The target is the VIT domain of inter-alpha-trypsin inhibitor heavy chain H5 from Pongo abelii.

Target sequence: VPRQVRLLQRLKTKPLMTEFSVKSTIISRYAFTTVSCRMLNRASEDQDVEFQMQIPAAAFITNFTMLIGEKVYQGEITEREKKSGDRVKEKRNKTTEENGEKGTEIFRASAVIPSKDKAAFFLSYEE

Starting binder sequence: MEEEVLDLFFRARRRLRAKPDATLELKAKIVEEDDEYTLREFELRVRTDKGEELRRFYKPYPN

The two are predicted to dock like this:
């Protein structure tokens, strides 16, 4: 088996984003945005993932939900809850873009997707 | 997740913030996969009081 074939097989074990959606509704002065992302861990081992989304700094997060396998996690998450397949982390960081719009932040959430299992991430915010 | 495509979505949204009521939706799905590449379809749907506009494009991603 050529080395390139083995490398391609290894790359296919990373988590696969199977669906992604972002929707904004603009009503007068408000914009309401919902983001959804579905991922599949095709590997034989648990894998760490980080959901990242650039949002406006003035945005108000109204909901964040993670589905890991059949378990549901809501947006009050601490780092002390790190267990196999159940680790959920939520935090908010600020990033200034040199060539783009200023006043944005990166929303980050970490999770472990069990082997052969799936995850879904849902983020809602207003501005 | 896809910075280039998300940049397109938010640039379109910024242009529409001065208008009354609008809806923008960007969707991505896998439409083809082989050992070397995953082909994704992106669909950008924009709805305003003047009607609906749909743009569809495709990008390959190395596996």
């Amino acid at each position: 088996v050529p080395r390139q074939v083995r490398l391609l097989q290894r790359l296919k074990t990373k988590p696969l984003m199977t669906e992604f959606s972002v929707k904004s509704t603009i009503i007068s002065r408000y914009a309401f945005t919902t983001v959804s992302c579905r991922m599949l861990n095709r590997a034989s081992e648990d894998q760490d993932v980080e959901f990242q989304m650039q949002i406006p700094a003035a945005a108000f997060i109204t909901n964040f939900t993670m589905l890991i396998g059949e378990k549901v996690y809501q947006g009050e998450i601490t780092e002390r809850e790190k267990k196999s397949g159940d680790r959920v982390k939520e935090k908010r960081n600020k990033t200034t873009e040199e060539n783009g719009e200023k006043g944005t932040e990166i929303f980050r959430a970490s999770a472990v997707i069990p082997s052969k299992d799936k995850a879904a991430f849902f983020l809602s915010y207003e501005e | 997740m896809e910075e280039e495509v998300l940049d397109l979505f938010f640039r379109a949204r910024r242009r529409l913030r001065a208008k009354p009521d609008a809806t923008l939706e960007l969707k991505a799905k896998i439409v083809e996969e082989d050992d070397e590449y995953t082909l994704r379809e992106f669909e950008l749907r924009v709805r305003t009081d003047k009607g609906e506009e749909l743009r569809r494009f495709y990008k390959p991603y190395p596996n």

All structures and binding changes here are computed, not measured, and reflect how a structure prediction model rates each variant's interface.

## Step 1: L24I

The substitution L24I, in the binder's first strand, gives higher predicted affinity than the starting design. Both residues form a backbone hydrogen bond with target S24, but isoleucine also packs against it. Elsewhere, binder L16 gains contact with target I26, while binder F9 loses target S24 and binder R14 loses a salt bridge to target E101. Isoleucine branches at its β carbon, a shape that suits strands and may explain the gain. This variant becomes the reference, the design on which further substitutions are made.

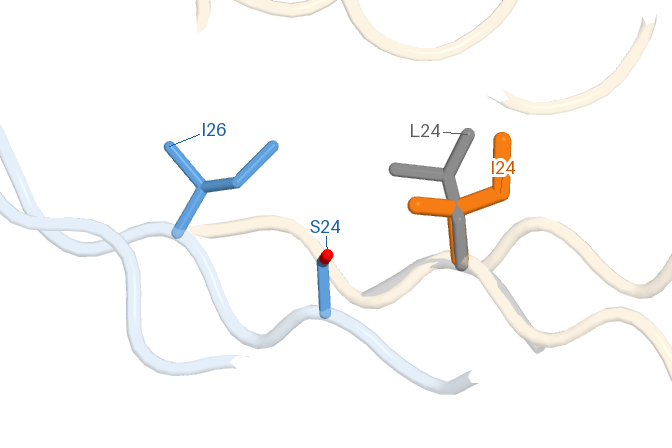
L24I beside target S24 and I26, with the old side chain in gray, the new one in orange and target residues in blue. Here and below, any dashes link polar atoms that lie close in one sampled model; the description keeps to bonds found in a majority of the models.

## Step 2: M1P, T23L, I24E and E33V

Together, M1P, T23L, I24E and E33V make predicted affinity far lower. At the binder's N terminus, proline gives up methionine's contacts with target M17 and F20. In the first strand, L23 still meets target K23, but E24 keeps only the backbone bond to target S24, and V33 cannot form the salt bridge to target R42. Any of these losses could contribute, and the reference is unchanged.

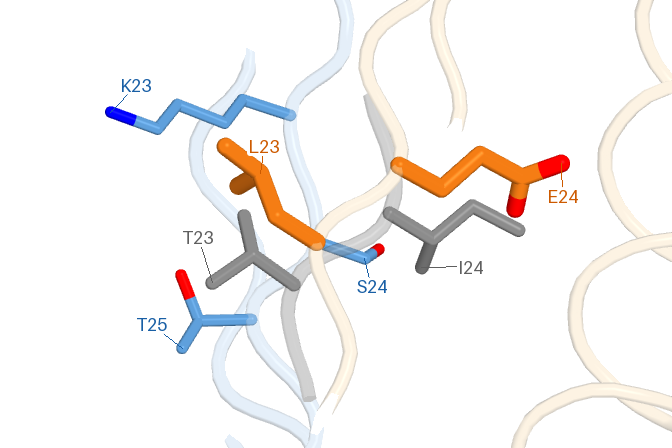
I24E and T23L with target K23, S24 and T25.

## Step 3: I30L

Predicted affinity stays about the same with I30L, farther along the first strand. Isoleucine rests against target L16 and T18, whereas leucine keeps the L16 contact and makes a backbone hydrogen bond to T18. Binder M1 and R13 lose their packing against target M17 and I26, respectively, which may offset the new bond. The reference keeps I30.

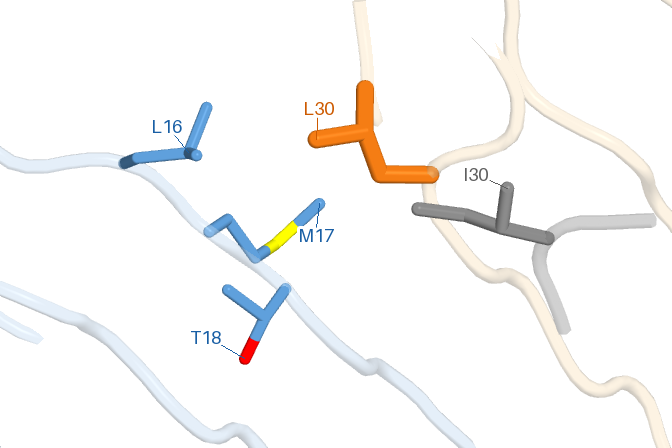
I30L with target L16, M17 and T18.

## Step 4: I24G

I24G lowers predicted affinity. The backbone bond to target S24 survives, but the packing against it disappears, as does the contact between binder L16 and target I26. Glycine has no side chain to bury and makes a strand more flexible, so the result suggests that backbone pairing is only part of this position's role. I24 stays.

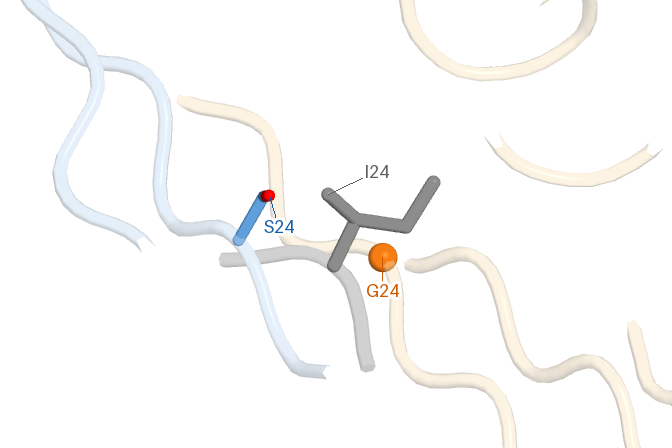
I24G with target S24.

## Step 5: K27I

With K27I in the first strand, predicted affinity is essentially unchanged. Lysine and isoleucine both only graze target F20 and S21, so the more hydrophobic side chain appears to find little surface to cover. The substitution is not kept.

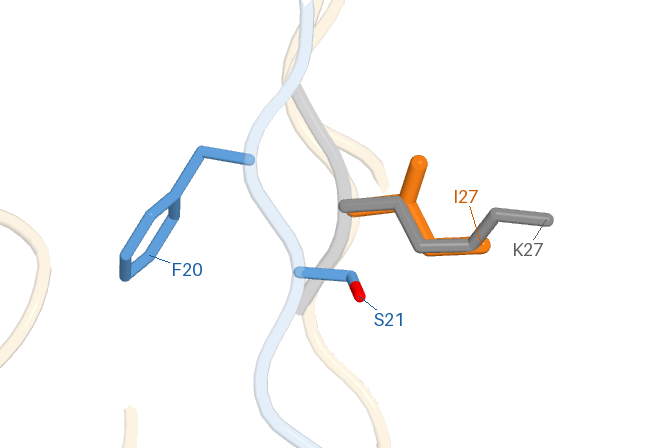
K27I with target F20 and S21.

## Step 6: E2F, R13K, K27R and R40F

Combining E2F, R13K, K27R and R40F raises predicted affinity. In the binder's N-terminal loop, E2 has no lasting target contact, whereas F2 lies against target M17 and F20, nonpolar partners well suited to an aromatic ring. In the helix, K13 preserves arginine's hydrogen bonds to target S24 and T33 and its salt bridge to target E127, though not its packing on target I26.

Binder R27 now rests on target S21, while F40, in the second strand, loses arginine's hydrogen bond to target M17 and most of that contact. Binder D21 also engages target I27 and S28. The burial of F2 is a plausible source of the gain, but no variant isolates it. All four substitutions enter the reference.

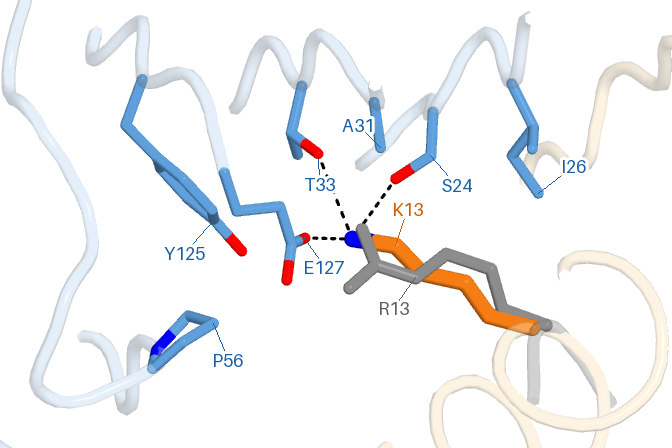
R13K with nearby target residues, including S24, I26, T33 and E127.

## Step 7: I30L

Made on the new reference, I30L gives higher predicted affinity. Leucine again adds a backbone hydrogen bond to target T18, but now retains packing against both target L16 and T18, with no losses elsewhere. This may be why it fares differently than in step 3: a substitution's effect can depend on the rest of the sequence. L30 is carried forward.

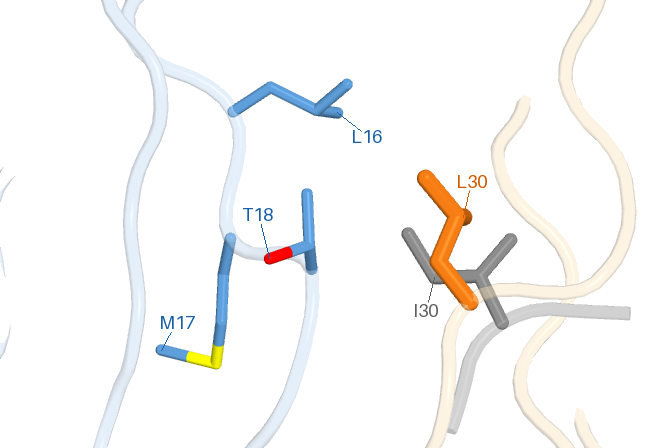
I30L alongside target L16, M17 and T18.

## Step 8: P20G, T23L, I24L and K29R

P20G, in the loop after the helix, joins T23L, I24L and K29R in the first strand, and predicted affinity is lower. Local contacts change little. Position 20 remains off the interface, L23 loses threonine's faint contacts, L24 keeps the backbone bond to target S24, and R29, like lysine, just brushes target T18.

The binder as a whole shifts, however. Its F2 reaches target C37, F51 and Q52, while its M1 and F10 leave target M17 and M53 and its K13 loses the hydrogen bond to target S24. A looser loop or the reversal of step 1 could be responsible. The reference stands.

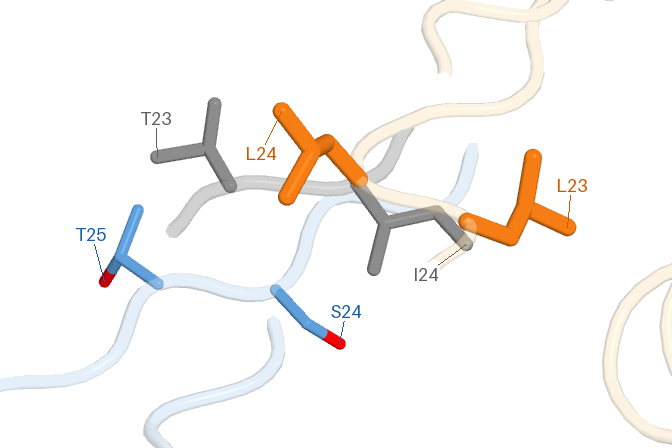
I24L and T23L with target S24 and T25.

## Step 9: K13T, D21L, I24Y and L30I

The set K13T, D21L, I24Y and L30I lowers predicted affinity sharply. Short, uncharged T13 touches target I26 but loses lysine's bonds to target S24, T33 and E127. Binder I30 gives up the backbone bond to target T18, and binder L6 and L26 stop packing against target F20 and V22. Binder L21 and Y24 do gain packing on target I27 and I26, apparently too little to compensate. None of the four is kept.

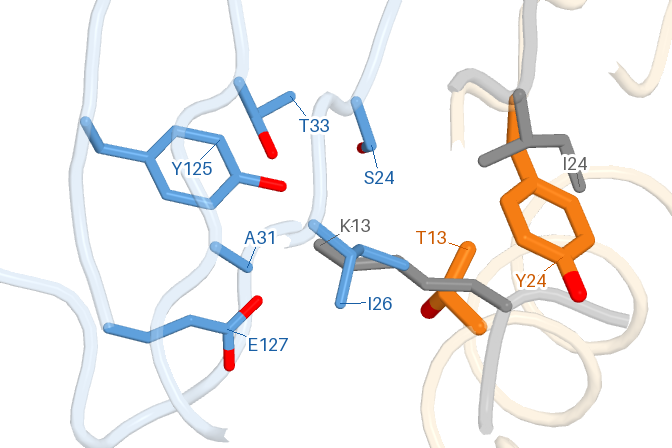
K13T and I24Y with target residues including S24, I26, T33 and E127.

## Step 10: L8E

L8E, in the helix, makes no appreciable difference to predicted affinity. Neither side chain holds a contact with the target, which probably explains why a charge is tolerated. New contacts from binder D35 and N63 to target R10 and K14 bring no evident benefit, and L8 remains.

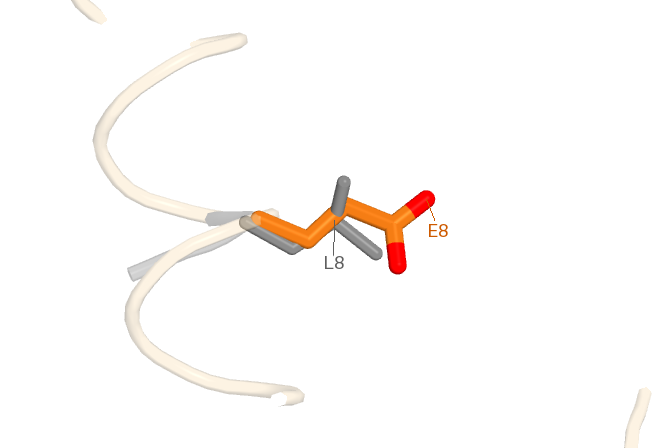
L8E, with no target residue near enough to be drawn.

## Step 11: K13S

On its own, K13S leaves predicted affinity slightly lower. Serine only skims target S24 and I26, losing the hydrogen bonds to target S24 and T33 and the salt bridge to target E127. New packing by binder L6, F9 and R17 may soften the loss. The small cost suggests that losing lysine's bonds does not by itself explain the large drop in step 9. The reference retains K13.

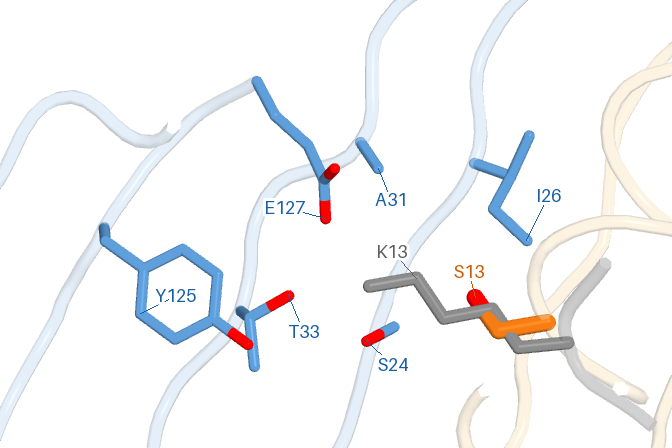
K13S with target residues including S24, I26, T33 and E127.

## Step 12: F10L, L26Y, F40I and N63Y

When F10L, L26Y, F40I and N63Y are made together, predicted affinity is much lower. In the helix, L10 loses phenylalanine's contact with target M53, and in the second strand I40 loses a marginal one with target M17. Binder Y26 keeps the pairing with target V22 and also presses on target F20, while binder F2 and L6 lose that residue, perhaps crowded out by the larger ring. The terminal Y63 finds new contacts with target L11 and K12. The individual effects cannot be separated, and the variant is set aside.

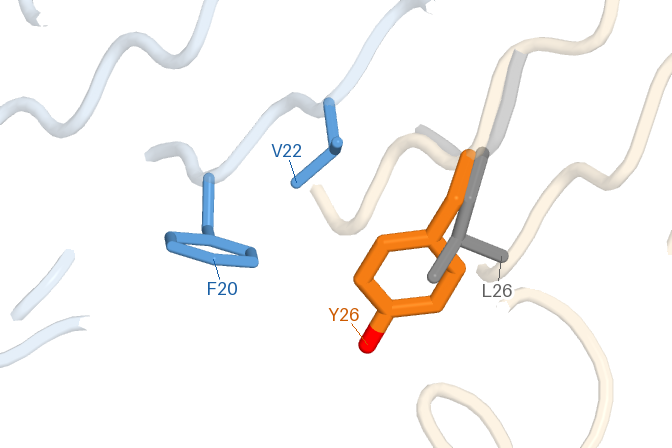
L26Y with target F20 and V22.

## Step 13: A22F

A22F, near the start of the first strand, leaves predicted affinity about level. Phenylalanine keeps alanine's backbone bond to target I26 and adds packing there, but binder L16 loses its own contact with that residue. One nonpolar contact seems simply to replace another, and A22 stays.

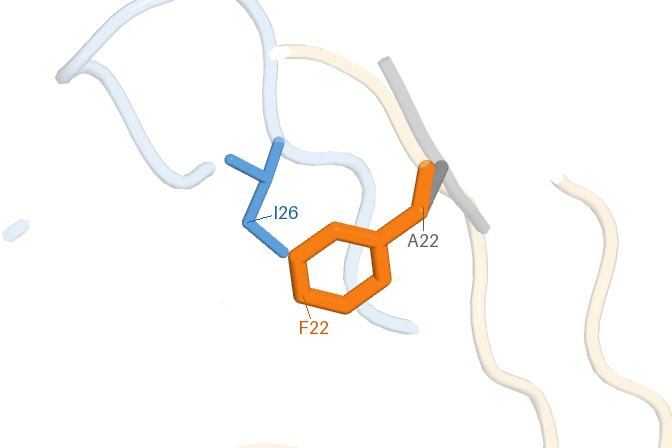
A22F with target I26.

## Step 14: D35L

After the loop substitution D35L, predicted affinity is much as before. Aspartate scarcely reaches target L11, whereas leucine lies against target Q4, L7 and L8. As in step 10, added contacts near the target's N terminus seem to count for little, and the contacts alone do not show why. The substitution is not adopted.

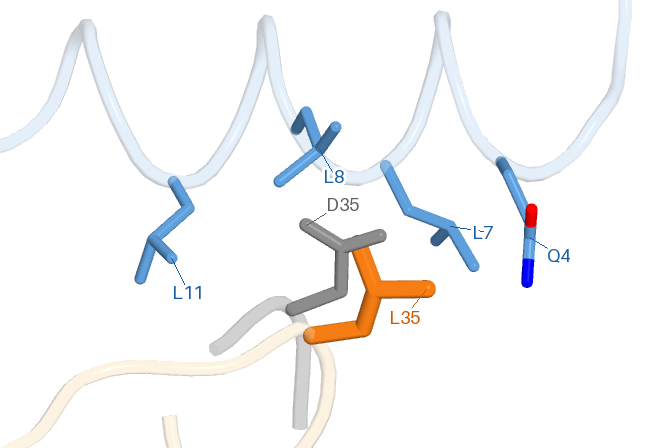
D35L with target Q4, L7, L8 and L11.

## The final design and what the target favors

The best design in the series is the reference from step 7, which carries E2F, R13K, L24I, K27R, I30L and R40F. Its predicted affinity is far higher than that of the starting design, and its interface is modelled with confidence.

Final binder sequence: MFEEVLDLFFRAKRRLRAKPDATIELRAKLVEEDDEYTLFEFELRVRTDKGEELRRFYKPYPN

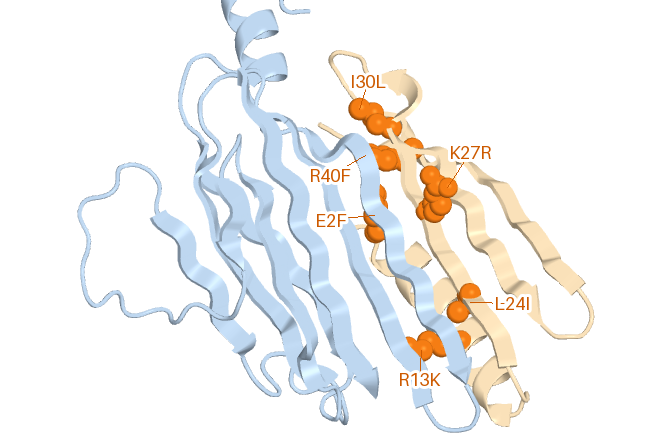
The final complex, with the target in pale blue, the binder in pale orange and side chains that differ from the start as orange spheres.

The predictions favor a binder strand that pairs with the target's strand, joining binder positions 22, 24, 26, 28 and 30 through backbone hydrogen bonds to target I26, S24, V22, F20 and T18. Single substitutions support isoleucine over leucine or glycine at position 24, and leucine at position 30 once the step 6 substitutions are present.

Around this strand, the favored design uses nonpolar side chains. Binder M1, F2 and L6 cover target M17 and F20, binder F9 and L26 meet target V22, binder F10 meets target M53, and binder L16 meets target I26. A long, positive side chain at position 13 reaches target S24, T33 and E127, with lysine modestly preferred to serine, and the acidic binder E33 pairs with target R42.

The predictions argue against glycine at position 24. They also caution against glutamate or tyrosine there, tyrosine at 26, and removing F10 or E33, although these changes appear only in combinations. Extra hydrophobic surface at positions 22, 27 or 35 brings no clear gain in predicted affinity.